Scientist: How does a small protein grip a surface where nonpolar side chains sit among charges and exposed backbone groups, all of which must shed water to meet a partner? That is the problem at this site on a DUF3168 domain-containing protein.

The target sequence is: MLTELLELVADTAEKNCSLGTEISLEELPADGGIYAELGEGFTESVSYNKQEVKTIPVLFLCRHADQKRCLEQLCEIAGYLQGLKKYPQGKTFSWLDTTVAKEPSKIGRDEDGVYHYSCILNCKIYC

The starting minibinder, 65 residues long, is: DPPYENLREEVKSKKTGKLERATFLYDKRRNALFVLVKGRLTQVSAEEIKSEKDFERVVNEILAQ

Predicted structure:
């Protein structure tokens, strides 16, 4: 379920946003790129009449020498996913909504002059 | 086919004037219709939602509770 969600979210962004690169799910590419993982710290479960709705954070990281590029890519991902009225369906869950938990923002710049940006999206699912 | 159908809408709250994000979810396995708004999942009857005009009314009834 959680692996399927992460893959579905990343695939949806790749197919619908003009990113120019694939979103990595294993590691942040050394030479630049976009990476996504399930956020840490909480998964929220809301029970009502034997049903479950969960809020699953998804962290996006972008690394690029041009910080405008980092910001543009994350803003496009966040804007697209937040704006959908009908989300792609998982096999074991329904993706109901996406909201921005943390807006795209700068994390820092490493010793090689490469900028790091992040955002966090809250994905609400029914399972 | 997945056992769920859903549609996310933005609905203006009559109480606050703010746009609220609401999701209408049909669970095919349970033959049950739900509205998710402000973190709460509320079951609604199919008779309450016969057209798109009913979406705004039903969401606002929930928000007034």
């Amino acid at each position: 379920m959680l692996t399927e969600l992460l893959e579905l979210v990343a695939d949806t962004a790749e197919k619908n946003c003009s990113l120019g690169t694939e979103i990595s799910l294993e590691e942040l590419p050394a030479d630049g790129g976009i990476y996504a993982e399930l956020g840490e710290g909480f998964t929220e479960s809301v029970s009502y009449n034997k049903q479950e709705v969960k809020t699953i954070p998804v962290l996006f990281l972008c690394r690029h020498a041009d910080q405008k590029r980092c910001l543009e890519q994350l803003c496009e991902i966040a804007g697209y996913l937040q704006g959908l009225k009908k989300y792609p369906q998982g096999k074991t869950f329904s993706w109901l909504d996406t909201t921005v938990a943390k807006e795209p923002s700068k994390i820092g710049r490493d010793e090689d002059g490469v900028y790091h940006y992040s955002c966090i999206l809250n994905c609400k699912i029914y399972c | 086919d997945p056992p769920y159908e859903n549609l996310r809408e933005e609905v203006k709250s009559k109480k606050t004037g703010k746009l609220e994000r609401a999701t209408f979810l049909y669970d095919k396995r349970r033959n049950a219709l739900f509205v998710l708004v402000k973190g709460r999942l509320t079951q609604v009857s199919a008779e309450e939602i016969k057209s798109e005009k009913d979406f705004e009314r039903v969401v606002n009834e929930i928000l007034a509770q």

Colleague: The binder lays its strands against the target's strands and neighbouring loops. All the structures and binding outcomes here are computer predictions, not measurements. Each swap changes a binder residue, and each trial is compared with the incumbent, the best design so far.

Scientist: The first trial is L7Y+K53E. L7, on the binder's first strand, rests against target K85, while binder K53 sits in a helix with no lasting target contact.

Colleague: The pair is predicted to boost binding and becomes the incumbent. Y7 still lies against K85, E53 stays off the interface, and binder F34 gains contact with target Y126. A ring may suit lysine's long hydrocarbon stem, but neither swap can take the credit alone.

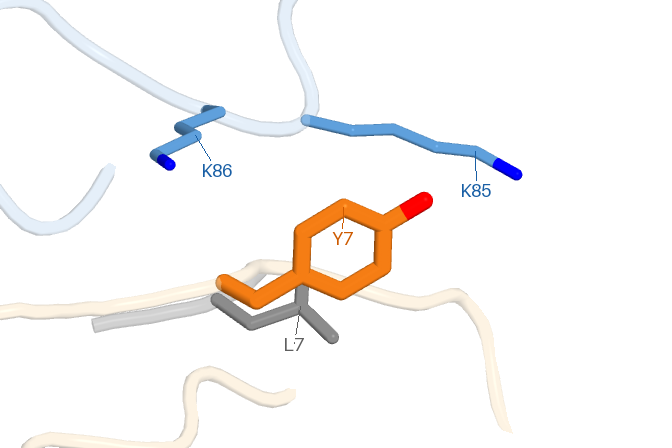
L7Y near target K85 and K86, with the old side chain gray, the new one orange and target residues blue. Each close-up shows one of several predicted models, with close polar atoms joined by dashes; some don't hold up in repeat predictions, and the text doesn't count them.

Scientist: What about P2A+L41E? P2, in a loop, touches target Q89, and L41, on the fourth strand, covers target V53 and Y126.

Colleague: Together they are predicted to diminish binding. Both new residues only graze the target, and binder T23 loses its hydrogen bond to target L96. A carboxylate probably suits the V53 patch poorly, though losing the proline may also matter.

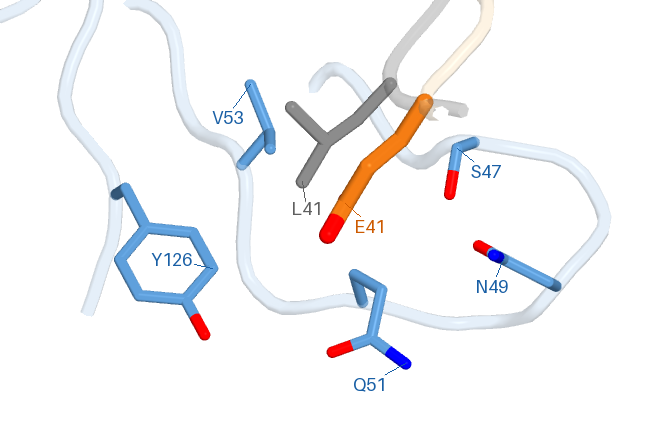
L41E beside target S47, N49, Q51, V53 and Y126.

Scientist: Next is T23V+L25I, on the second strand. T23 hydrogen-bonds to the backbone of target L96, and L25 lies against L96 and Y126.

Colleague: Predicted binding is diminished. I25 keeps both partners, but V23 hardly reaches L96. Valine resembles threonine without the hydroxyl, so the missing hydrogen bond is a plausible cause, although the swaps are not separated.

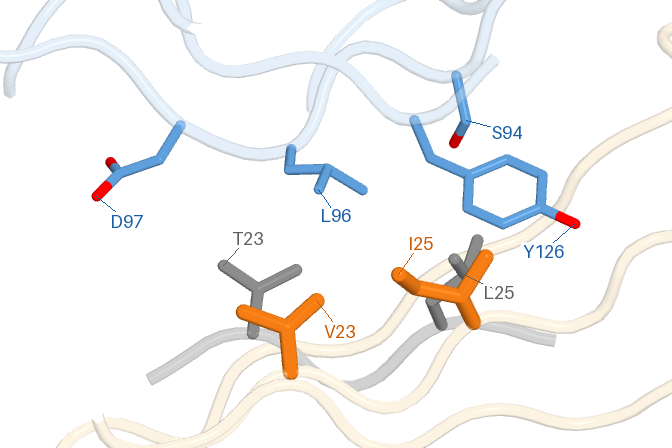
T23V+L25I with target S94, L96, D97 and Y126.

Scientist: R8, on the first strand, hydrogen-bonds to the target backbone at Q82, G83 and L84, pairs backbones with K85 and forms a salt bridge with D97. What does R8I do?

Colleague: It is predicted to diminish binding sharply. I8 keeps the backbone pairing and touches target K85 and Y87, but the other polar links vanish. Hydrocarbon presumably cannot replace a guanidinium group that serves both backbone carbonyls and an acid.

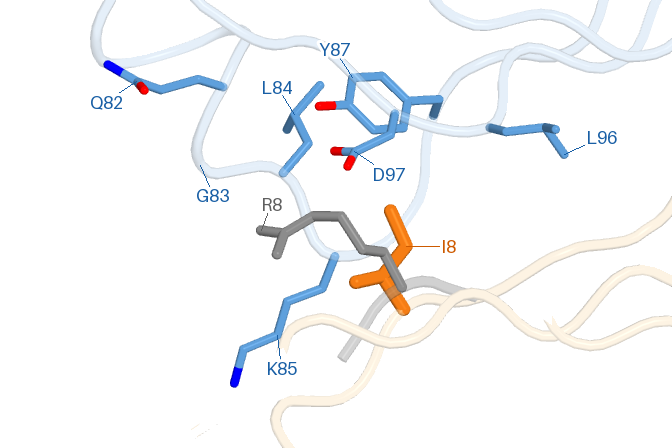
R8I with target Q82, G83, L84, K85, Y87 and D97.

Scientist: And R21K, on the second strand? R21 bonds to the backbone of target Q82 and T98, touches T99 and also pairs with D97.

Colleague: A large drop in binding is predicted. K21 retains only the bond to Q82. Positive charge alone seems insufficient: arginine's flat, branched tip can reach several acceptors that lysine's compact amine cannot span.

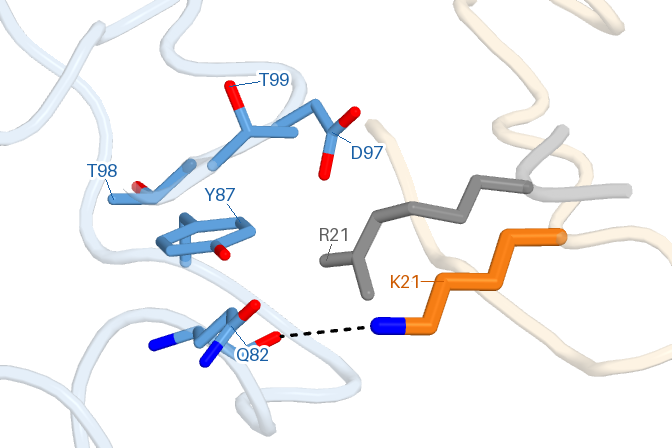
R21K near target Q82, D97, T98 and T99.

Scientist: R8Q puts a polar amide where arginine links the target's Q82 to L84 backbone with D97. How does it fare?

Colleague: This too is predicted to diminish binding greatly. Q8 keeps the K85 pairing, touches target Y87 and finds the L96 backbone, but arginine's side-chain bonds are gone. Glutamine likely lacks both the reach and the charge.

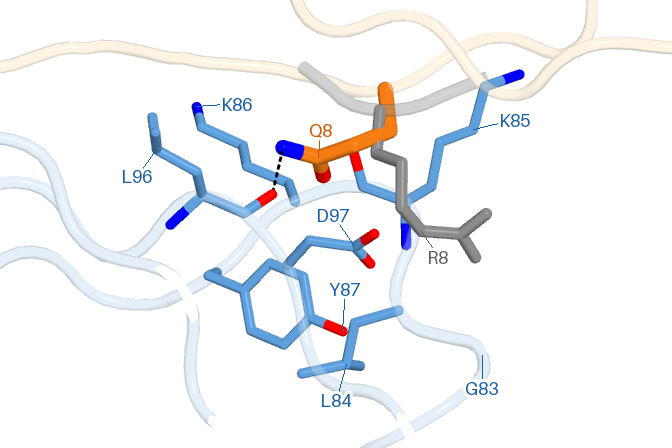
R8Q with target G83, L84, K85, Y87, L96 and D97.

Scientist: Consider Y4F+Y7L, both on the first strand. Y4 nestles against target F93, S94 and Y126, and Y7 against K85.

Colleague: Predicted binding is essentially unchanged, so the incumbent stays. F4 keeps those partners and adds target T92, while L7 still meets K85. Neither hydroxyl looks essential, unless the two effects cancel.

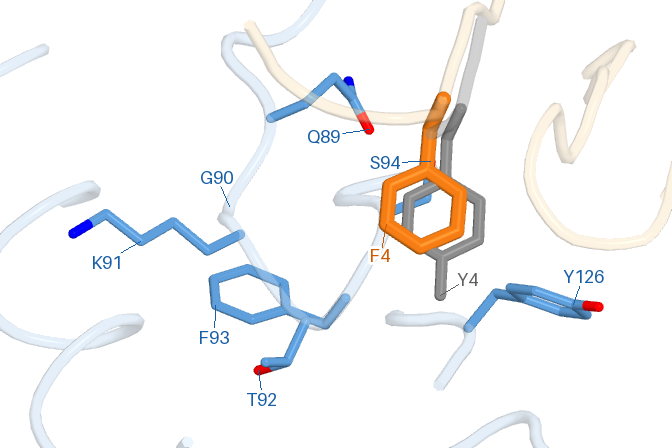
Y4F beside target T92, F93, S94 and Y126.

Scientist: Q43, on the fourth strand, makes no persistent contact with the target. What comes of Q43R?

Colleague: The swap is predicted to diminish binding severely. R43 makes no persistent contact either, so the contacts leave this result unexplained.

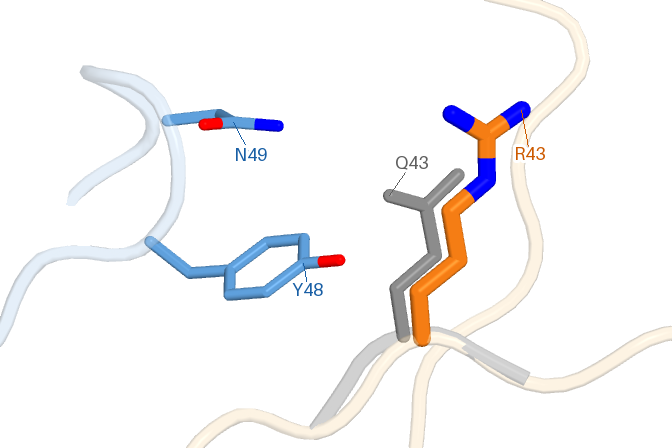
Q43R with target Y48 and N49.

Scientist: Then P3I, in the binder's opening loop, where proline just brushes target K91?

Colleague: Binding is predicted to diminish. I3 has no stable partner, and binder P2 loses its contact with target Q89. Proline's restricted backbone may help hold this end of the chain in place.

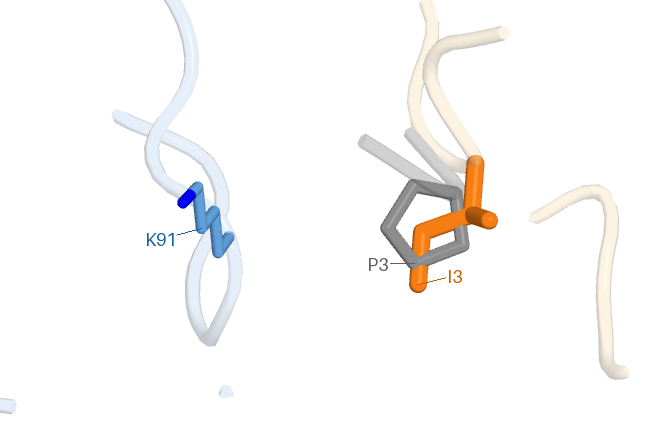
P3I near target K91.

Scientist: R8T sets a short hydroxyl side chain in place of the arginine that bonds to target Q82, G83, L84 and D97. What happens?

Colleague: It is predicted to diminish binding, though less than isoleucine or glutamine. T8 keeps only its pairing and packing with target K85. All three replacements lose arginine's polar network and disturb binder R21's backbone bonds, suggesting that the arginines work together. Why threonine costs less is unclear.

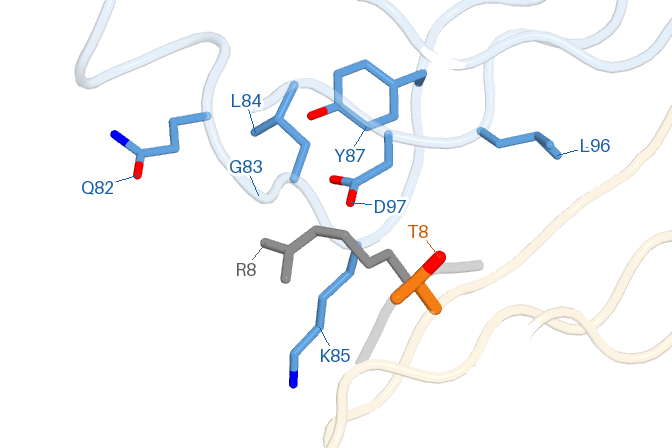
R8T with target Q82, G83, L84, K85 and D97.

Scientist: D27, on the second strand, touches target Y126 and hydrogen-bonds to it. How about D27E?

Colleague: The prediction is greatly diminished binding. E27 keeps both interactions, but binder F34 loses Y126 and P2 loses target Q89. The extra methylene may shift how the binder sits, though the contacts hardly explain so large a loss.

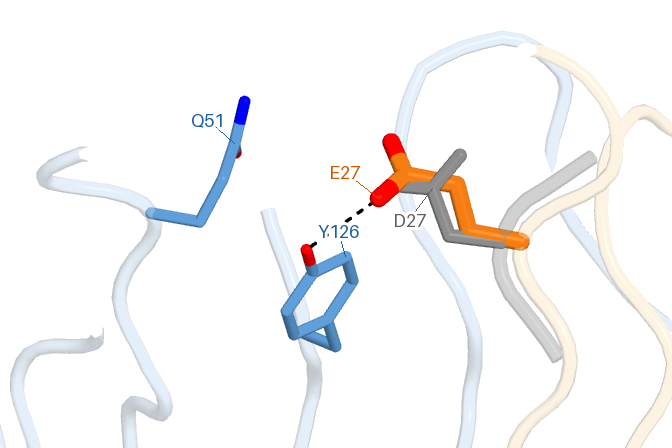
D27E beside target Q51 and Y126.

Scientist: Now Y7W+L41F. Y7 lies along target K85, and L41 against target V53 and Y126.

Colleague: These are predicted to diminish binding substantially. F41 keeps its partners and adds target L96, but W7 only skims K85, and binder E9 loses its salt bridge to that lysine. Either larger ring could be unsettling the fit.

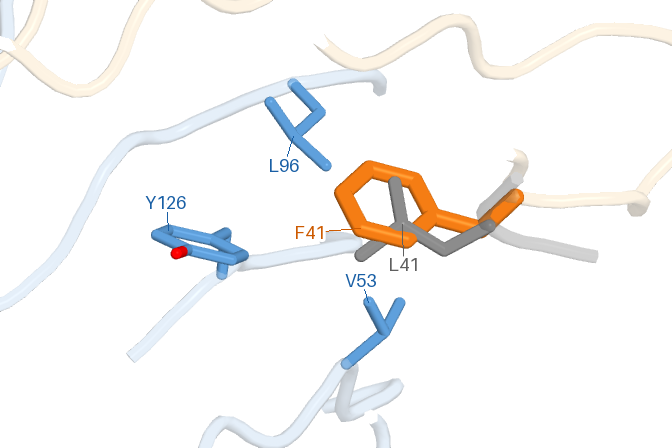
L41F with target V53, L96 and Y126.

Scientist: What about E9K, on the first strand, which reverses the charge that pairs with target K85?

Colleague: Predicted binding stays about level, and the incumbent is kept. K9 makes no lasting target contact. The salt bridge apparently contributes little, perhaps because water competes well for these charges.

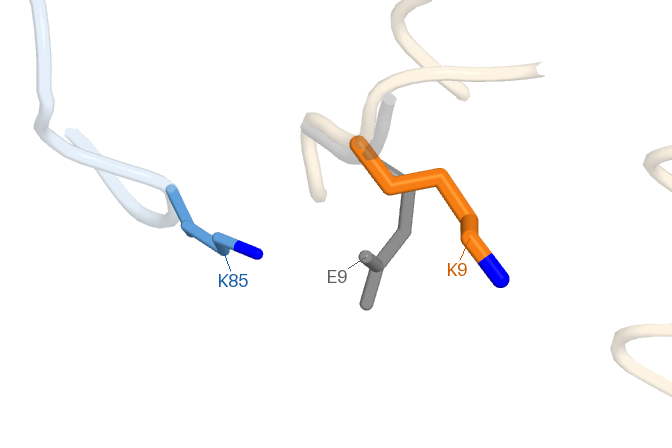
E9K near target K85.

Scientist: And D27K, a charge reversal at the aspartate that hydrogen-bonds to target Y126?

Colleague: That is predicted to diminish binding drastically. The binder can no longer be placed reliably, so there are no new contacts to interpret. Taken with D27E, it suggests that this position needs a short hydrogen-bond acceptor.

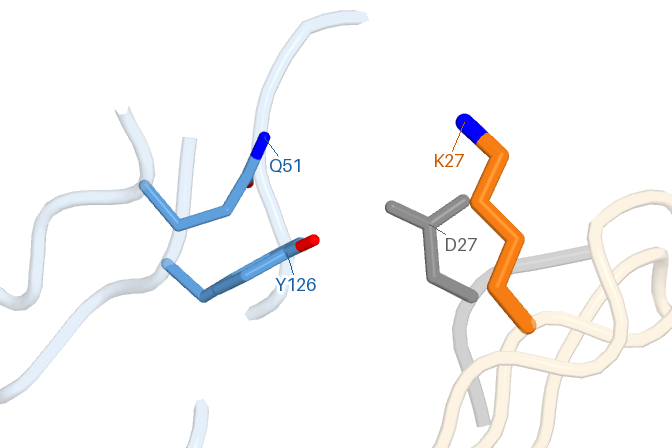
D27K, laid onto the earlier design's pose, with target Q51 and Y126.

Scientist: L36, on the third strand, sits against target V53, L96 and K124. What does L36D bring?

Colleague: It is predicted to boost binding, and the incumbent now carries it. D36 forms a salt bridge with K124. Elsewhere, binder E5 and Y7 engage target K86, while Y4 loses F93 and S94. Giving K124 a countercharge probably outweighs the lost nonpolar contact.

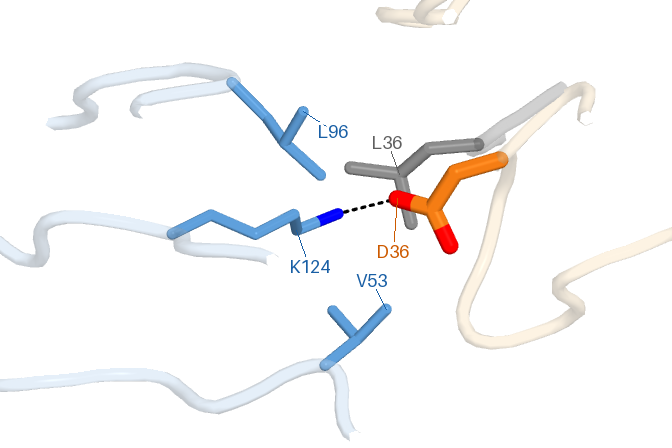
L36D with target V53, L96 and K124.

Scientist: Next is N6A, on the first strand. In the incumbent, N6 only grazes target K86, Q89 and S94.

Colleague: A boost in binding is predicted, so this swap is carried forward too. A6 makes only light contacts, but binder P2, P3 and Y4 settle against target Q89, K91 and F93, while E5 loses its salt bridge with K86. Removing an amide without firm partners may let the strand seat better.

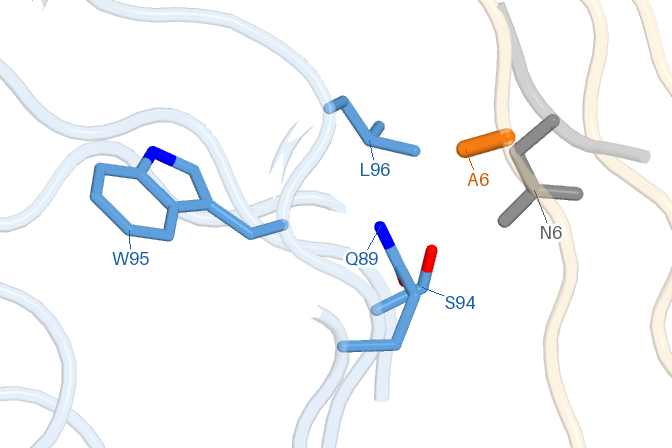
N6A near target Q89, S94, W95 and L96.

Scientist: What of Y4H, where tyrosine's ring meets target F93, S94 and Y126?

Colleague: Histidine is predicted to diminish binding heavily. H4 gains a hydrogen bond to S94 and still touches Y126, but loses F93. Since phenylalanine was tolerated in a paired swap, the position seems to favor a larger, less polar ring.

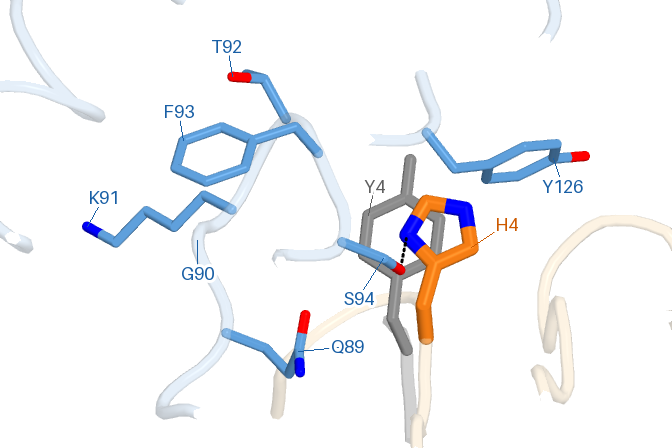
Y4H beside target F93, S94 and Y126.

Scientist: Take F34K+D36K, both on the third strand. F34 leans on target Y126, and D36 touches target L96 and pairs with K124.

Colleague: The pair is predicted to diminish binding steeply, and no dependable placement of the binder emerges. Repulsion from K124 and loss of the ring against Y126 are both plausible causes, which this trial cannot separate.

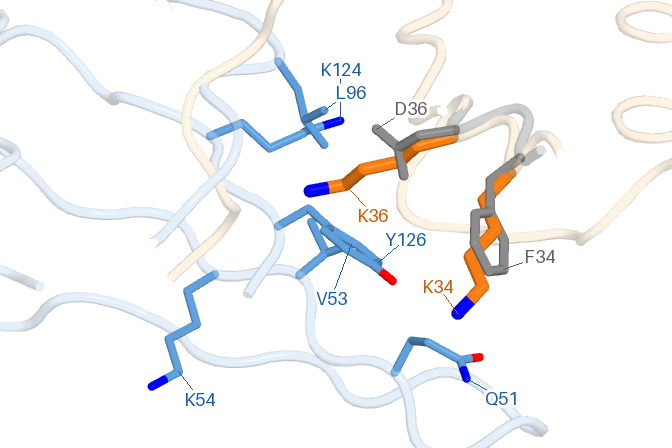
F34K+D36K, laid onto the earlier design's pose, with target V53, L96, K124 and Y126.

Scientist: Which design comes out best overall?

Colleague: The one carrying N6A+L7Y+L36D+K53E. It is predicted to bind far better than the start, and its interface is modelled with confidence.

Its sequence is: DPPYEAYREEVKSKKTGKLERATFLYDKRRNALFVDVKGRLTQVSAEEIKSEEDFERVVNEILAQ

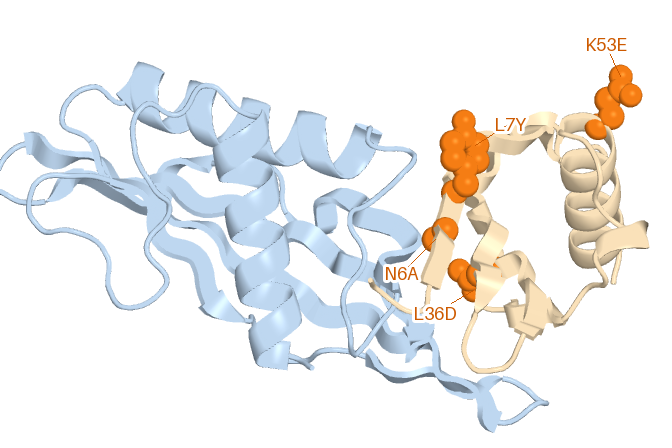
The final complex, with the target pale blue, the binder pale orange and side chains that differ from the start as orange spheres.

Scientist: So what does this target want from a binder?

Colleague: The predictions favor arginines at binder positions 8 and 21, sharing target D97 and bonding to the exposed backbone around Q82. They favor aspartate at 27 for target Y126, aspartate at 36 for K124, a six-membered aromatic ring at 4, a small alanine at 6 and proline at 3. Paired swaps give more tentative support to threonine at 23 for the L96 backbone, and to nonpolar L25, F34 and L41 around Y126. Binder position 7 appears to accept leucine or tyrosine, and the charge at 9 matters little.

The predictions argue against replacing either arginine, even R21 with lysine, and against lengthening D27, using histidine at 4 or putting arginine at 43. Lysine at 27, or at 34 and 36 together, is also best avoided. Throughout, the reach and shape of a side chain appear to matter as much as its charge.